Student: What is the target, and where does the binder sit?

Tutor: The target is uS17c, a protein of the chloroplast's small ribosomal subunit. A helical minibinder of 94 residues lies across its strands and adjoining loops, on a hydrophobic patch bordered by positive charges. All structures and effects on binding here are computed, not measured.

Student: Here is the target sequence: MPIKEKVGIVVSNKMEKTIVVKVENRYSHPIYSKIVVKTKKYLAHDEDNICNIGDQVLLQESRPLSKRKRWTIIKILSKSSLN

And the starting binder: SKEAVRRLKRRIRRFLKKHMKIDEEALNALVNFMVVVEDLPDEPPTKKELRDYADTFADIQGGDKADEMRRILKNHVDKYFDTLVNLLAILANQ

In the first round, is the binder substitution Gln61 to Tyr deleterious to binding?

Tutor: Yes, it is predicted to be. Gln61, on helix 3, hydrogen-bonds to the target's Thr18 and Glu16 backbone. The variant cannot be placed reliably, perhaps because a bulky ring cannot reproduce the amide's bonds.

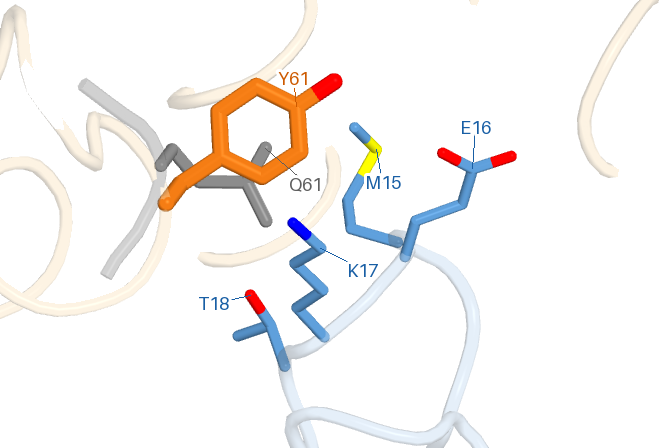
Gln61 to Tyr, with the old side chain gray, the new one orange, and target Met15, Glu16, Lys17 and Thr18 blue. Dashes in these pictures mark polar contacts in a single prediction; the text follows the consensus of the predictions, so the two can differ.

Student: Ile60 to Met: good idea or bad idea?

Tutor: Bad idea; predicted binding drops. Ile60, on helix 3, nestles against the target's Lys17, Thr18, Ala44 and His45. Methionine leaves the binding mode uncertain, which suggests that a compact, branched shape fits better than a long, flexible one.

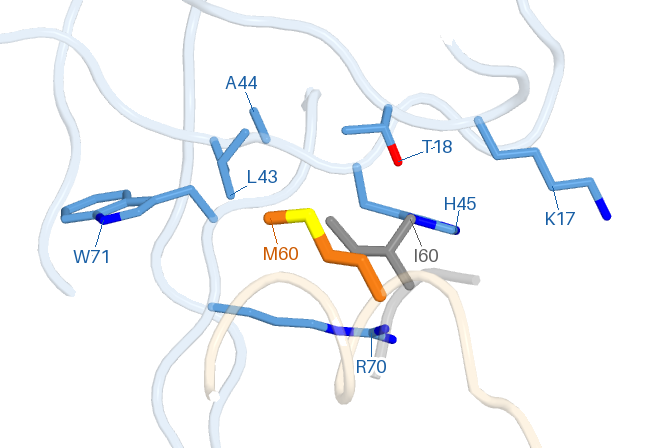
Ile60 to Met, with target residues including Lys17, Thr18, Ala44 and His45.

Student: Does Val37 to Ala weaken the interaction?

Tutor: No, the modelled interaction is essentially unaffected. Neither residue at this helix 2 position keeps contact with the target. The binder's Val35 gains contact with target Met15, but the starting design remains the running best.

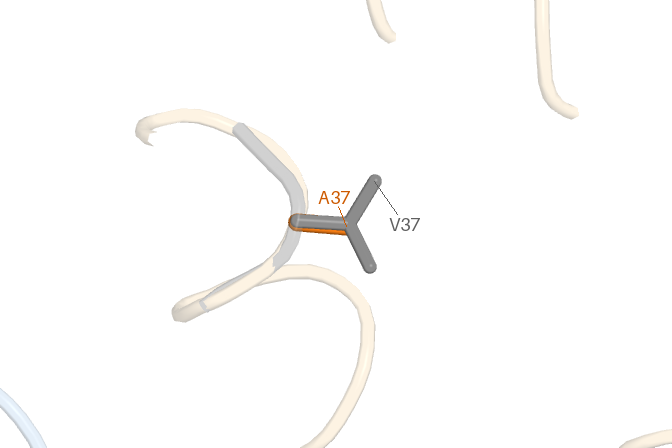
Val37 to Ala, with no target residue near enough to draw.

Student: Does Gln61 to Arg retain, exceed or fall short of the running best's binding?

Tutor: It falls short in the prediction, and no dependable placement emerges. Arginine can donate hydrogen bonds, but probably lacks the geometry with which glutamine meets the target's Glu16 backbone and Thr18.

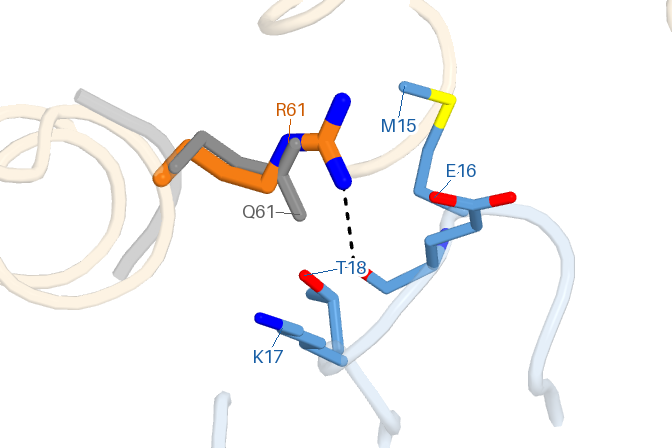
Gln61 to Arg, beside target Met15, Glu16, Lys17 and Thr18.

Student: Tell me if Glu38 to Val compromises binding.

Tutor: It doesn't; predicted binding strengthens, and Val38 joins the running best. Glu38, on helix 2, forms a salt bridge with target Lys14, which valine only grazes. These contacts don't explain the gain.

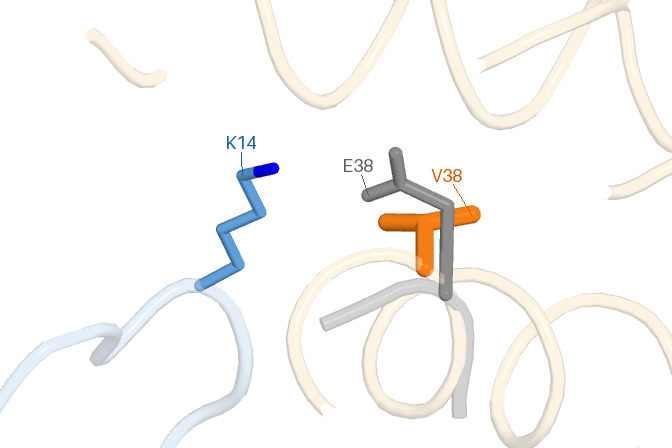
Glu38 to Val, beside target Lys14.

Student: Is Val38 to Lys deleterious?

Tutor: No, it is computed to be neutral, and Val38 stays. Lysine replaces a glancing contact with a positive charge near the target's positive Lys14. Evidently this position need not complement that charge.

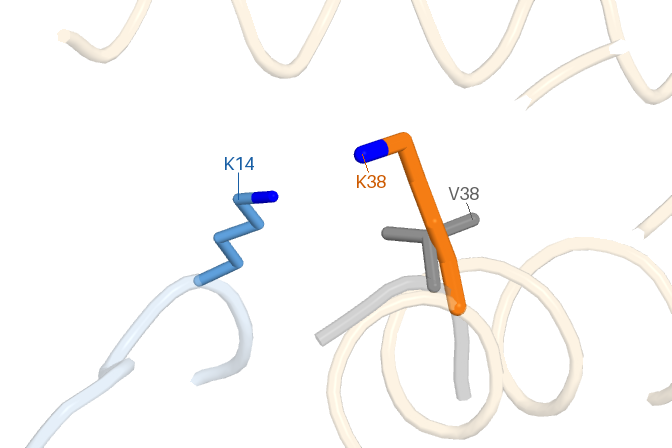
Val38 to Lys, beside target Lys14.

Student: Arg71 to Glu: good idea or bad?

Tutor: Neither, really. Predicted binding holds steady, and Arg71 stays. Neither side chain engages the target from this spot on helix 4, which may be why reversing the charge matters little.

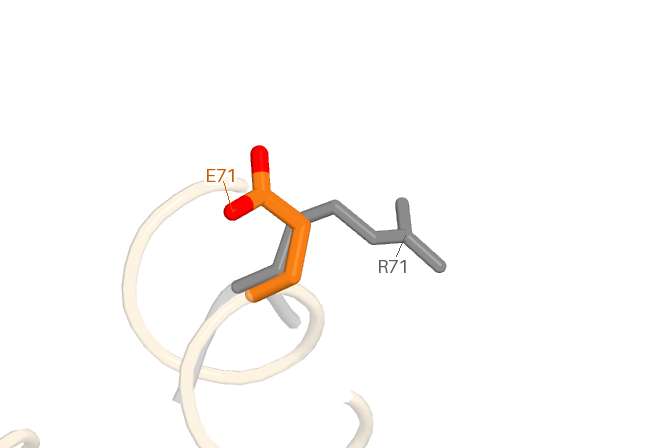
Arg71 to Glu, with no target residue within drawing range.

Student: Does Thr56 to Ser weaken the interaction?

Tutor: No, the modelled interaction tightens, and Ser56 is carried forward. In the running best, Thr56 on helix 3 touches target Leu43 and Arg70. Serine keeps only Leu43, while the binder's Ile60 now reaches Arg70. Removing a methyl group may let these neighbours settle together.

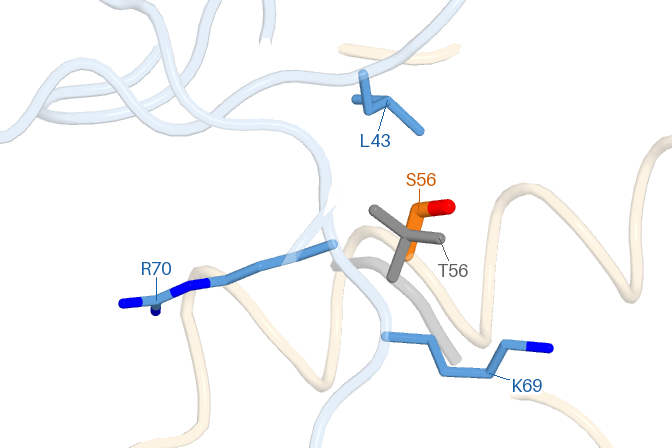
Thr56 to Ser, with target Leu43, Lys69 and Arg70.

Student: Does Pro41 to Met with Tyr53 to Trp retain, exceed or fall short of the running best?

Tutor: It exceeds it in predicted binding, and both are kept. In a binder loop, Pro41 has no lasting target contact, whereas methionine brushes target Lys41. On helix 3, Tyr53 skims target Lys41 and Leu43, and tryptophan skims only Leu43. Such light contacts leave the gain unexplained, and neither substitution can be credited alone.

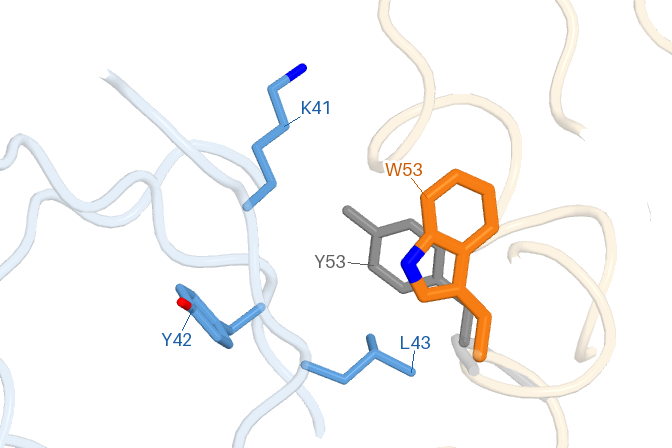
Tyr53 to Trp, with target Lys41, Tyr42 and Leu43.

Student: Tell me if Phe57 to Val compromises binding.

Tutor: Yes, predicted binding is compromised. Both residues rest against target Leu43 from helix 3. The binder's Lys9 gains contact with target Met15, but its Gln61 loses the hydrogen bond to the target's Glu16 backbone. The larger ring may help hold that arrangement in place.

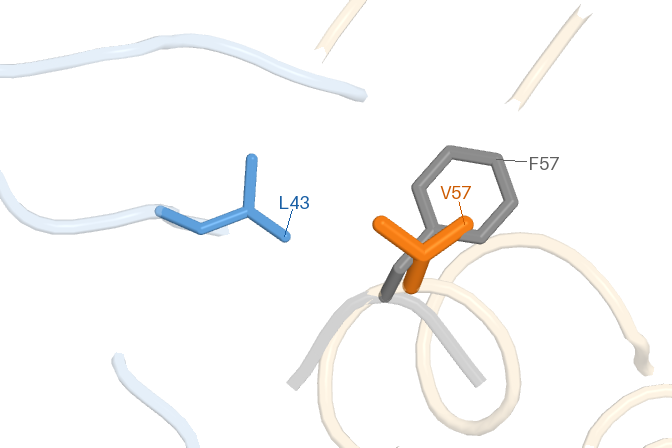
Phe57 to Val, beside target Leu43.

Student: Is Glu3 to Ala together with His76 to Tyr deleterious?

Tutor: No, the pair is predicted to be neutral and is not kept. These positions, on helices 1 and 4, make no persistent target contact before or after.

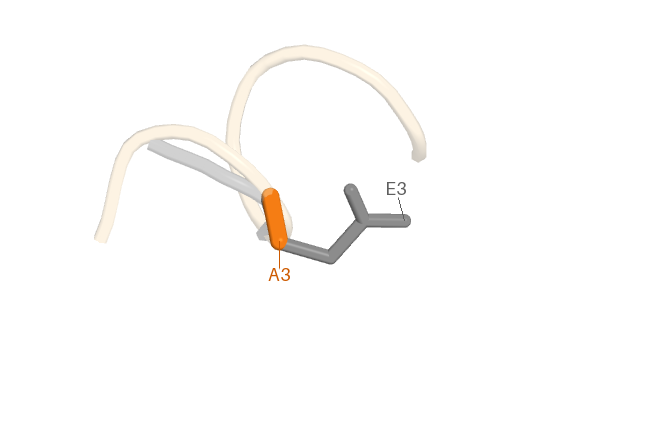
Glu3 to Ala, with no target residue close enough to show.

Student: Gln61 to Tyr plus Ala66 to Ile: good idea or bad?

Tutor: Bad idea; predicted binding drops sharply, with no trustworthy placement. Ala66, on helix 4, has no regular target contact, while Gln61 bonds to target Glu16 and Thr18. Tyr61 alone does harm in the first round, so it probably contributes, but Ile66's share is unknown.

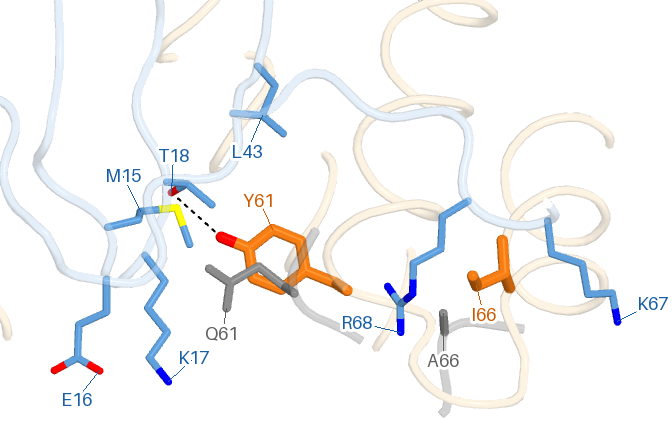
Gln61 to Tyr and Ala66 to Ile, with target residues including Glu16, Thr18, Lys67 and Arg68.

Student: Does Leu40 to Phe weaken the interaction?

Tutor: Yes, the modelled interaction weakens greatly. On helix 2, both side chains meet the target's Val20, Lys41, Tyr42 and Leu43, but the binder's Ile60 loses contact with target Thr18. The ring may be too bulky for this patch, disturbing the fit further along.

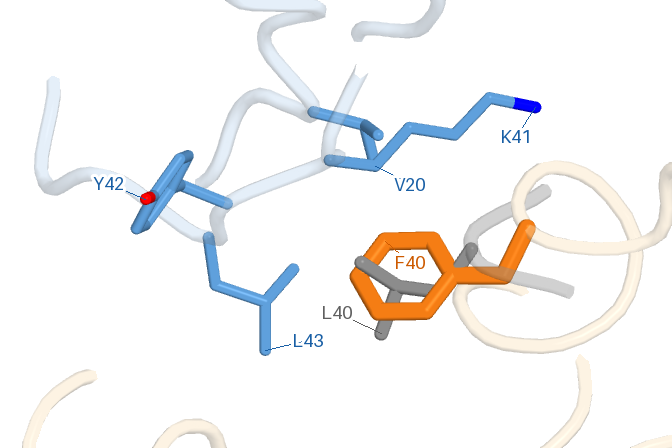
Leu40 to Phe, with target Val20, Lys41, Tyr42 and Leu43.

Student: Does Asn32 to Trp with Leu40 to Ile retain, exceed or fall short of the running best?

Tutor: Its predicted binding falls far short. Trp32, on helix 2, touches target Met15 as asparagine does, while Ile40 loses leucine's contact with target Tyr42. The binder's Val35 parts from target Lys14 and Met15, and Met15 trades the binder's Val36 for its Phe57 and Gln61. Either substitution could drive this rearrangement.

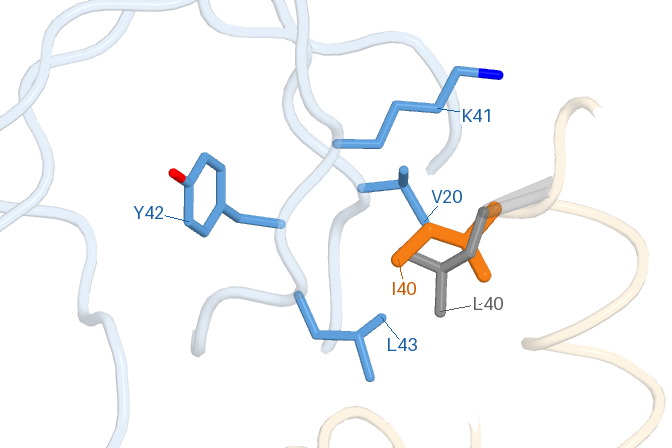
Leu40 to Ile, with target Val20, Lys41, Tyr42 and Leu43.

Student: Tell me if Val5 to Glu compromises binding.

Tutor: Yes, severely, according to the prediction. Val5, on helix 1, lies against target Lys14, which glutamate hardly reaches despite its opposite charge. The binder's Ile60 also loses target Thr18. The lysine's hydrocarbon stem may prefer a nonpolar neighbour here.

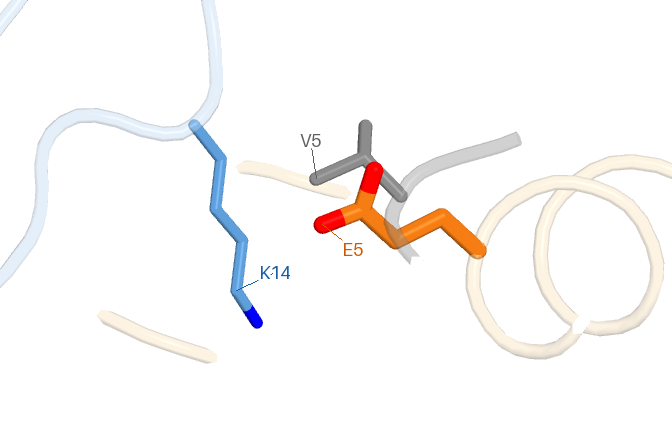
Val5 to Glu, beside target Lys14.

Student: Is Asp39 to Thr deleterious?

Tutor: Yes, the predicted loss is large, and the binder's position becomes uncertain. Asp39, on helix 2, hydrogen-bonds to target Ser12, forms a salt bridge with target Lys14 and makes a backbone hydrogen bond to target Lys41. Uncharged, branched threonine probably cannot sustain that network.

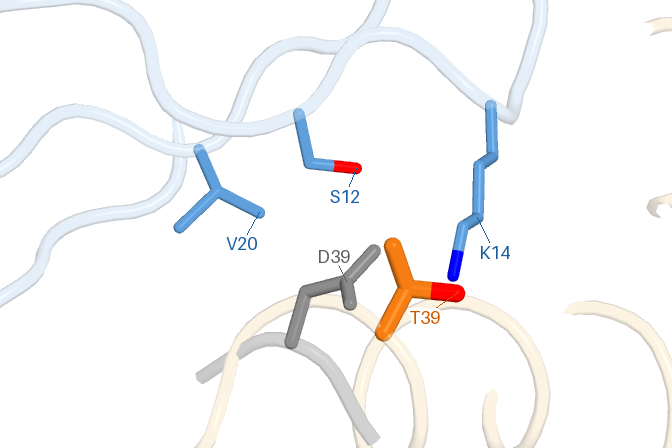
Asp39 to Thr, laid onto the earlier design's pose, with target Ser12, Lys14 and Val20.

Student: Ser56 to Glu: good idea or bad?

Tutor: Bad idea; predicted binding falls steeply. Glutamate keeps serine's contact with target Leu43, adds the target's Lys67 and Arg68, and hydrogen-bonds to its Ser66 and the backbone of its Arg68 and Lys69. But the binder shifts: its Asn32 and Val35 leave target Met15, and its Val36 leaves target Leu43. The new bonds seem to come at the cost of more valuable packing.

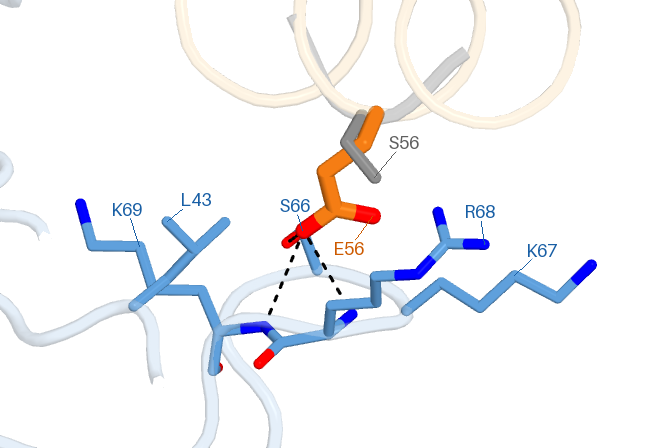
Ser56 to Glu, with the old binder laid onto the new pose, beside target Leu43 and Ser66 through Lys69.

Student: Which design is best overall?

Tutor: The one combining Glu38 to Val, Pro41 to Met, Tyr53 to Trp and Thr56 to Ser. It is predicted to bind far better than the start, with a confidently modelled interface.

Its sequence is: SKEAVRRLKRRIRRFLKKHMKIDEEALNALVNFMVVVVDLMDEPPTKKELRDWADSFADIQGGDKADEMRRILKNHVDKYFDTLVNLLAILANQ

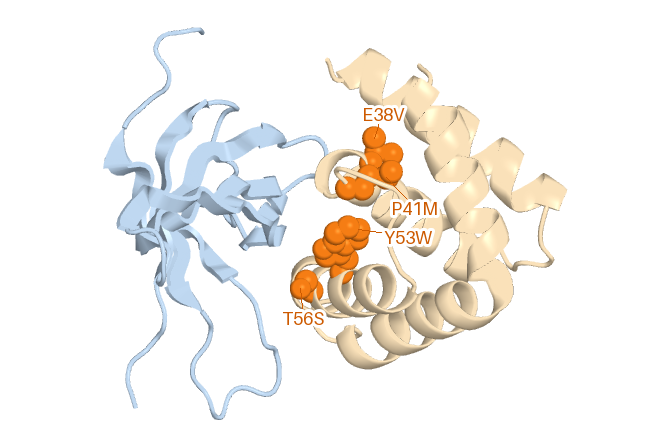
The whole final complex, target pale blue and binder pale orange, with side chains that differ from the start as orange spheres.

Student: So what does this target want from a binder?

Tutor: The predictions favor closely fitted hydrophobic side chains from helices 2 and 3. The binder's Leu40, Phe57 and Ile60 cover the strands around target Leu43, while its Val5, Val35 and Val36 meet the target's Lys14 and Met15 loop. They also favor two polar anchors: Asp39 for target Ser12 and Lys14, and Gln61 for target Thr18 and the Glu16 backbone.

Binder position 56 does best with small serine, and position 38 with valine or lysine over glutamate. Met41 and Trp53 are favored as a pair. The predictions argue against replacing the anchors, reshaping the side chains at 40, 57 or 60, or putting glutamate at 5 or 56 merely because the target's positive charges are nearby.